A methionine on one helix of the FeoA domain protein from Eubacteriales lay at the centre of the site addressed by this nanobody, with charged helical residues on one side and an exposed strand edge on the other. All structures and binding outcomes described here came from computational prediction, and none was measured experimentally.

Target sequence: MPISFVTEGKSVKIKNIQMNEKMGKKIKEMGFNIGADVEVVKNDGASLILGIQGSRVAISRGMAQKIIVE

Starting nanobody: QGQLVESGGGLVQPGGSLRLSCADAGDLFSSSAMAWYRQAPGKERELVARITTGGSTNYADFVKGRFTISRDNAKSTLYLQMNSLKPEDTAMYYCARIEDAGPGGWMEYWGQGTRVTVSA

In silico complex, binder last:
Amino acid sequence: MPISFVTEGKSVKIKNIQMNEKMGKKIKEMGFNIGADVEVVKNDGASLILGIQGSRVAISRGMAQKIIVE
Amino acid sequence: QGQLVESGGGLVQPGGSLRLSCADAGDLFSSSAMAWYRQAPGKERELVARITTGGSTNYADFVKGRFTISRDNAKSTLYLQMNSLKPEDTAMYYCARIEDAGPGGWMEYWGQGTRVTVSA
Repeated sequence: MPISFVTEGKSVKIKNIQMNEKMGKKIKEMGFNIGADVEVVKNDGASLILGIQGSRVAISRGMAQKIIVE
Repeated sequence: QGQLVESGGGLVQPGGSLRLSCADAGDLFSSSAMAWYRQAPGKERELVARITTGGSTNYADFVKGRFTISRDNAKSTLYLQMNSLKPEDTAMYYCARIEDAGPGGWMEYWGQGTRVTVSA
């Protein structure tokens, strides 16, 4: 499911990333690789704050819908 | 990973100056817009200044010429020169790398922050 539907405080694993090659390369440098654990720190419906590998990433809902998790 | 590491924060008297630095160890610095944000206790994060890859700058209204954002692509380092500091500038200051994917699509990678305290 898209990470945009994950409840705050949950940790999930990345299953797939549905971004173009340019943006996909950038997000992988931030630690968003298939099988990586991601914590949903905040989800207010318009944007998310994600925790990955000890760092934080703010992301629009539209971009979060392209990150598929399990 | 391409972590951002802020430094240069500290305790300073009103009217003083500080220079914040943000080192980016990754390959994304020169191809990304960069920004400084701040967050005071009990308040939401707010933009302080933004700089494009080409060097164009944008400042929050409260800056009023007191702060200058700059970047050194050769050193992969972002700076914030802070002059005429006021107690209301007291906050955690964060470096951010900004990726814009068009309408409705954006992403910001944040550093860990450096604390600035302005008090007598």

Residues are numbered sequentially along each chain, not by an antibody scheme. In the starting model, the binder's CDR3 covered that methionine, Met30, and paired with the target backbone at Arg56, Ala58 and Ser60, while CDR1 faced target Lys26 and Glu29. Each variant was made from the running best and compared with it.

## Variant 1

With D100W+W106F+E108W in CDR3, the modelled interface deteriorated sharply. Binder Trp106 had rested against target Ser47, Ala58, Ile59 and Ser60, Glu108 had paired its backbone with target Ala58, and Asp100 had only grazed target Met23. The variant could not be placed reliably, and the three effects could not be separated.

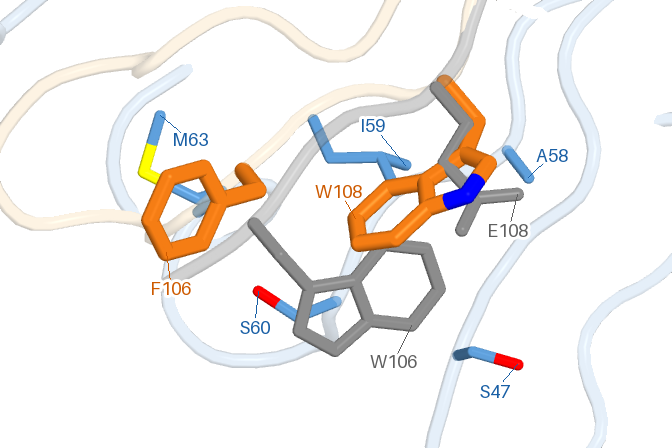
W106F+E108W overlaid on the earlier pose near target Ser47, Ala58 and Ser60, with old side chains gray, new ones orange and target residues blue. Each close-up shows one of several predicted models, with close polar atoms joined by dashes; only those that persist from model to model count as bonds in the text.

## Variant 2

W106V alone made the modelled interface deteriorate severely. No dependable pose remained. Valine is hydrophobic but small and branched, and probably could not span the target surface that the indole had covered.

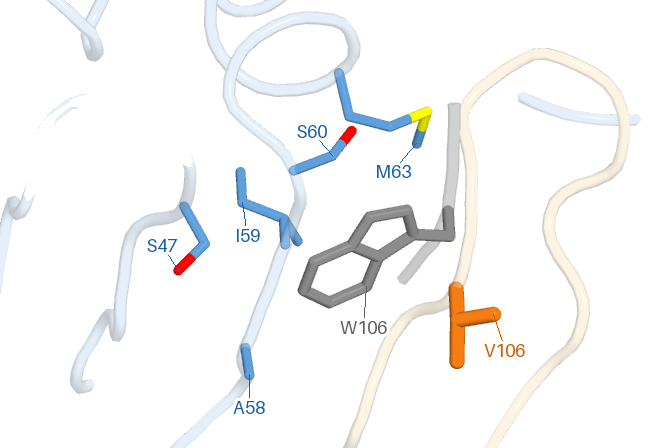
W106V beside target Ser47, Ala58, Ile59 and Ser60.

## Variant 3

E99G in CDR3 also brought a large deterioration. Binder Glu99 had lain against target Met23 and Lys26, forming a salt bridge with the lysine. Glycine removes both bulk and charge and loosens the backbone, any of which might explain why no convincing complex emerged.

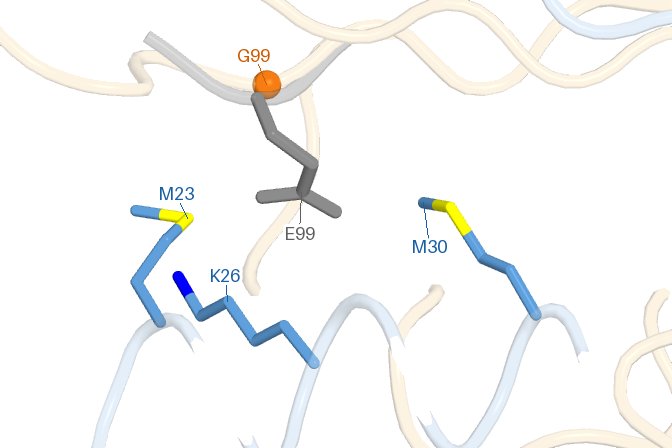
E99G near target Met23, Lys26 and Met30.

## Variant 4

After D27E in CDR1, the modelled interface improved greatly, and this variant became the running best. Binder Asp27 had held its negative charge close to target Glu29, whereas Glu27 hydrogen-bonded to that residue through its backbone. Glu29 also gained a contact with binder Gln3, a hydrogen bond from the Leu28 backbone and a salt bridge with Arg97, although binder Ala101 left target Met63. The longer side chain plausibly moved the repelling charge aside and let the loop settle.

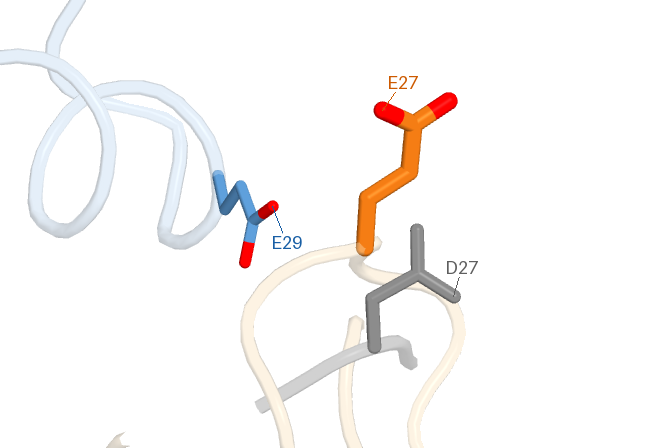
D27E next to target Glu29.

## Variant 5

L28W+E99T+Y109F caused the modelled interface to deteriorate markedly. Binder Thr99 still touched target Met23 but lost Met30 and the Lys26 salt bridge. Phe109 stayed on target Met30 and Val57, without a hydroxyl to bond to Ser55. Trp28 hydrogen-bonded to target Glu29 but gave up leucine's contact with Lys25. These losses presumably outweighed new packing elsewhere.

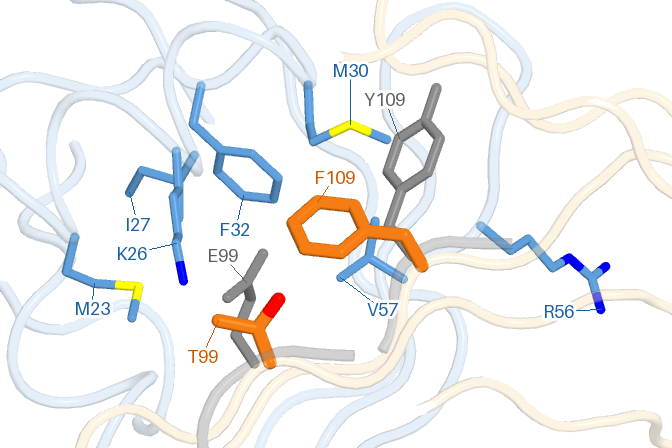
Y109F+E99T among target Met23, Lys26, Met30 and Val57.

## Variant 6

A steep deterioration followed S31T+G104D+W106S. The backbones of binder Ser31 and Gly104 had bonded to target Lys26 and Ser60, respectively, but the variant had no trustworthy placement. Given variant 2, losing the tryptophan was the likeliest cause.

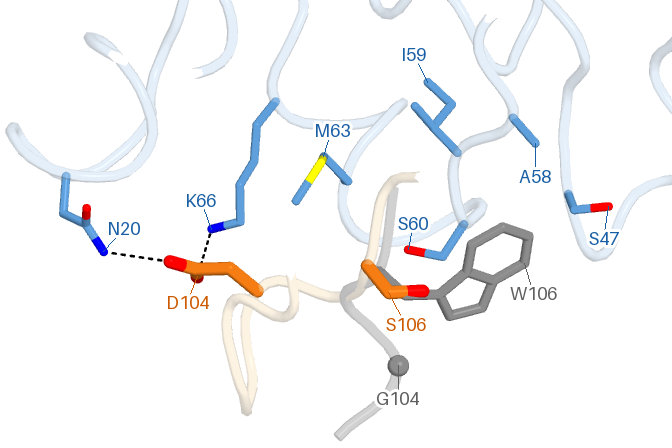
W106S+G104D near target Ala58, Ser60, Met63 and Lys66.

## Variant 7

Under L28Y+S32I+Y109K, the modelled interface deteriorated heavily, leaving the pose uncertain. Binder Tyr109 had covered target Met30 and Val57, a nonpolar patch probably ill suited to a charged lysine. The two CDR1 edits, facing the helix around target Lys26, may also have contributed.

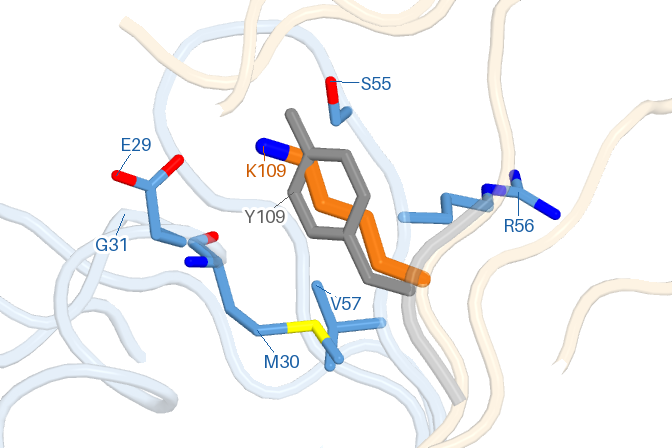
Y109K beside target Met30, Ser55 and Val57.

## Variant 8

S32Q+G105Y+Y109I made the modelled interface deteriorate. Binder Tyr105 gained packing against target Gly62, Met63 and Lys66, while Gln32, like serine, only brushed target Lys26. Ile109 kept tyrosine's neighbours but lost its hydrogen bond to target Ser55, and binder Glu27 came near the like charge of target Glu29. Either change could have offset the gain.

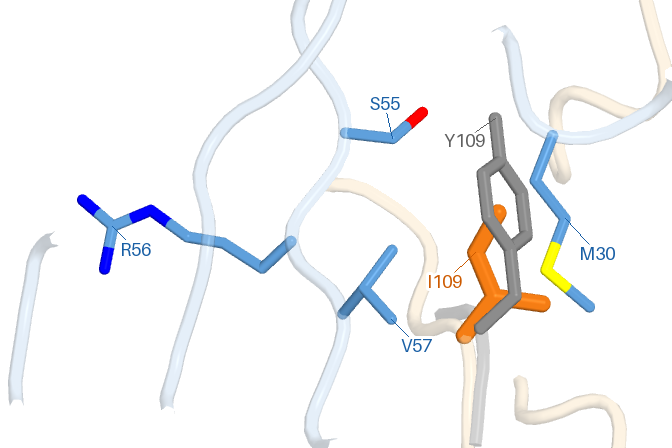
Y109I against target Met30, Ser55, Arg56 and Val57.

## Variant 9

With S31E+G104D+G105D, the modelled interface improved, and all three edits were carried forward. In CDR3, Asp104 kept its backbone bond to target Ser60 and added hydrogen bonds to the backbones of Gly62 and Met63. Asp105, replacing a glycine with little contact, bonded to Ser60 and formed a salt bridge with target Lys66. Binder Glu31 simply retained the backbone bond to target Lys26. Carboxylates suit a helix's starting end and a nearby lysine, so the aspartates probably supplied the benefit, though neither was tested alone.

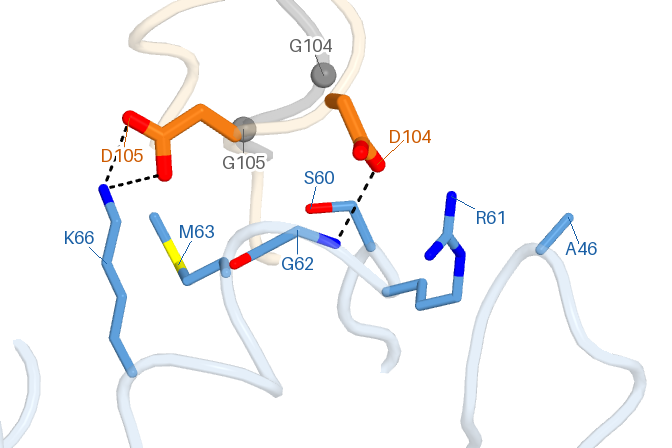
G104D+G105D near target Ser60, Gly62, Met63 and Lys66.

## Variant 10

E31W+S32F+E99I improved the modelled interface and gave the next running best. Binder Trp31 lay along target Lys22, Lys25 and Lys26, and binder Phe32 reached Lys26, Glu29 and Met30. Ile99 preserved contact with target Met23, Lys26 and Met30 without the salt bridge, while binder Arg97 exchanged its Glu29 salt bridge for a bond to that residue's backbone. Together, the edits suggested that this helix rewarded nonpolar cover of its methionines and the hydrocarbon stems of its lysines.

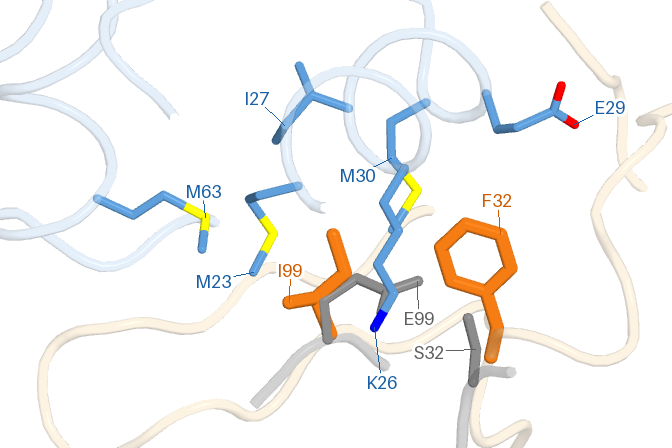
E99I+S32F facing target Met23, Lys26, Glu29 and Met30.

## Variant 11

L28F+F32V+W106Q led to a severe deterioration, with no reliable pose. The edits altered binder Leu28, which had touched target Lys25 and Glu29, and removed aromatic rings from both the helix and strand contacts. A polar glutamine was probably a poor substitute for Trp106, but its share was not isolated.

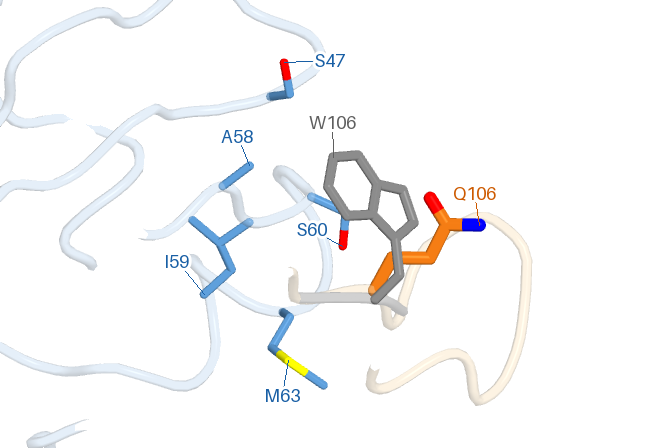
W106Q near target Ser47, Ala58, Ile59 and Ser60.

## Variant 12

Following R97H+W106M+Y109I, the modelled interface deteriorated greatly. Binder Met106 preserved the backbone hydrogen bonds to target Ser60 but not tryptophan's packing. His97 scarcely reached target Met30 and lost the bond to Glu29, and Ile109 could not hydrogen-bond to target Ser55. Backbone pairing was apparently insufficient without these side-chain contacts.

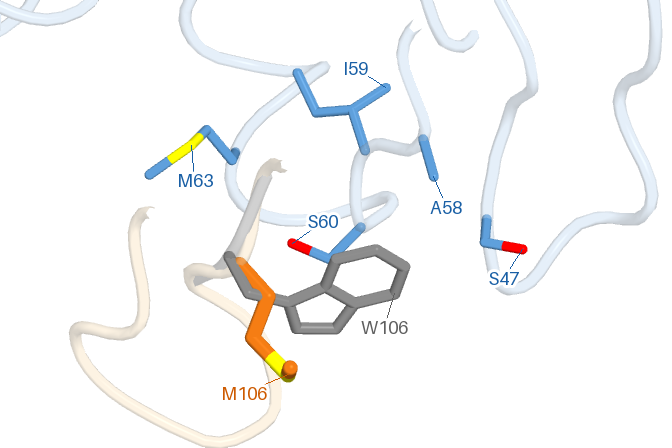
W106M alongside target Ser47, Ala58, Ile59 and Ser60.

## Variant 13

I99L left the modelled interface essentially unchanged, and the running best kept isoleucine. Binder Leu99 still met target Met23 and Lys26 and traded Met30 for Met63, suggesting that either aliphatic shape could fill this methionine-lined space.

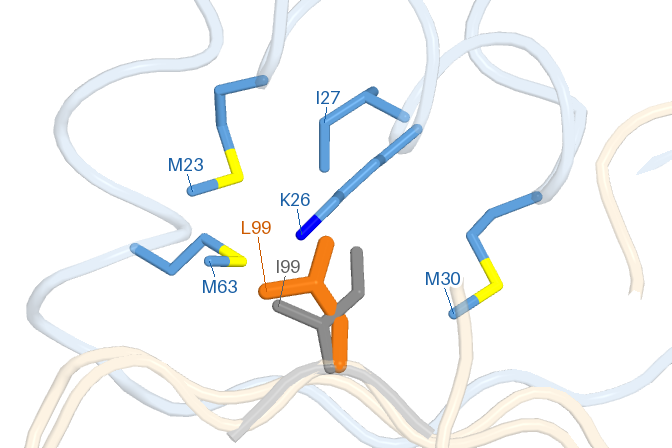
I99L among target Met23, Lys26, Met30 and Met63.

## Variant 14

With I99D, the modelled interface deteriorated drastically, and the binder could not be positioned with confidence. Aspartate probably forced a charge among the target methionines. Glutamate, tolerated earlier, was long enough to pack there while reaching target Lys26.

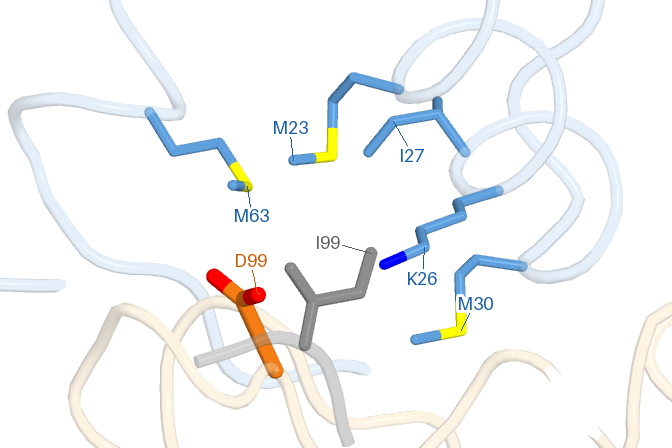
I99D overlaid on the earlier pose near target Met23, Lys26 and Met30.

## Variant 15

The CDR1 edit F32S produced a large deterioration. Serine made no persistent contact where the ring had covered target Lys26, Glu29 and Met30. Binder Trp31 also slipped off target Lys25 and Lys26, although Leu28 regained Lys26. The phenylalanine therefore seemed both to pack directly and to position its neighbour.

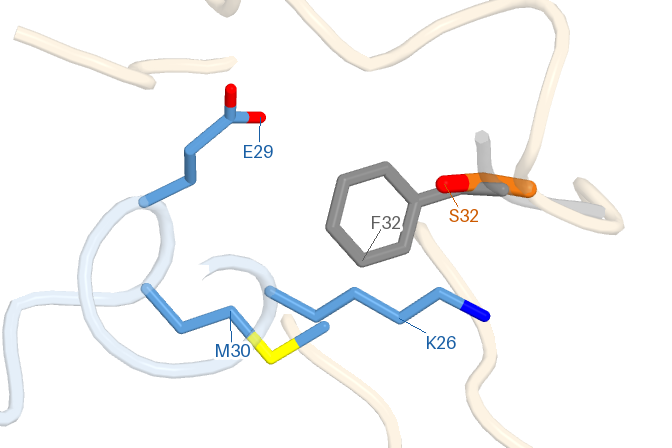
F32S opposite target Lys26, Glu29 and Met30.

## Variant 16

After G26D in CDR1, the modelled interface deteriorated. Glycine had hardly met target Glu29, whereas binder Asp26 pressed a like charge against it, and the backbone bond from binder Glu27 disappeared. Repulsion was the probable cause.

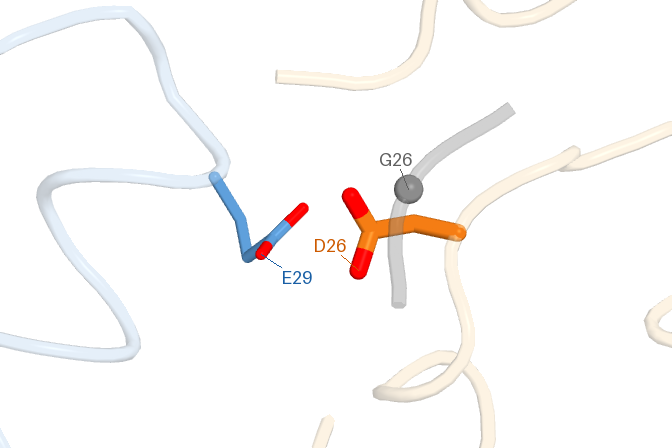
G26D next to target Glu29.

## The overall best and what the target favored

The best design was variant 10, carrying D27E+S31W+S32F+E99I+G104D+G105D relative to the start. Its modelled interface was greatly improved and confidently predicted.

Final sequence: QGQLVESGGGLVQPGGSLRLSCADAGELFSWFAMAWYRQAPGKERELVARITTGGSTNYADFVKGRFTISRDNAKSTLYLQMNSLKPEDTAMYYCARIIDAGPDDWMEYWGQGTRVTVSA

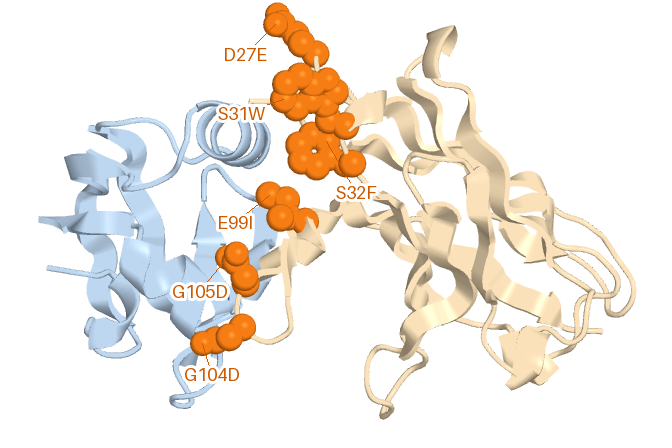
The whole final complex, with the target pale blue, the binder pale orange and side chains that differ from the start as orange spheres.

Along the target strand, the predictions favored backbone pairing through binder residues 106, 108 and 110, with tryptophan at 106. Every variant replacing it fared far worse. Binder Met107 and Tyr109 covered the nonpolar patch around target Met30, and tyrosine added a bond to Ser55, although it was only ever replaced alongside other edits.

Against the lysine-rich helix, the predictions favored aromatic residues at binder positions 31 and 32, with direct evidence for Phe32, and isoleucine or leucine at 99. Acidic side chains appeared useful at 104 and 105, near target Gly62 and Lys66, and glutamate was preferred to aspartate at 27. The models argued against smaller side chains at 32 or 106, glycine or aspartate at 99, and short acidic residues crowding target Glu29.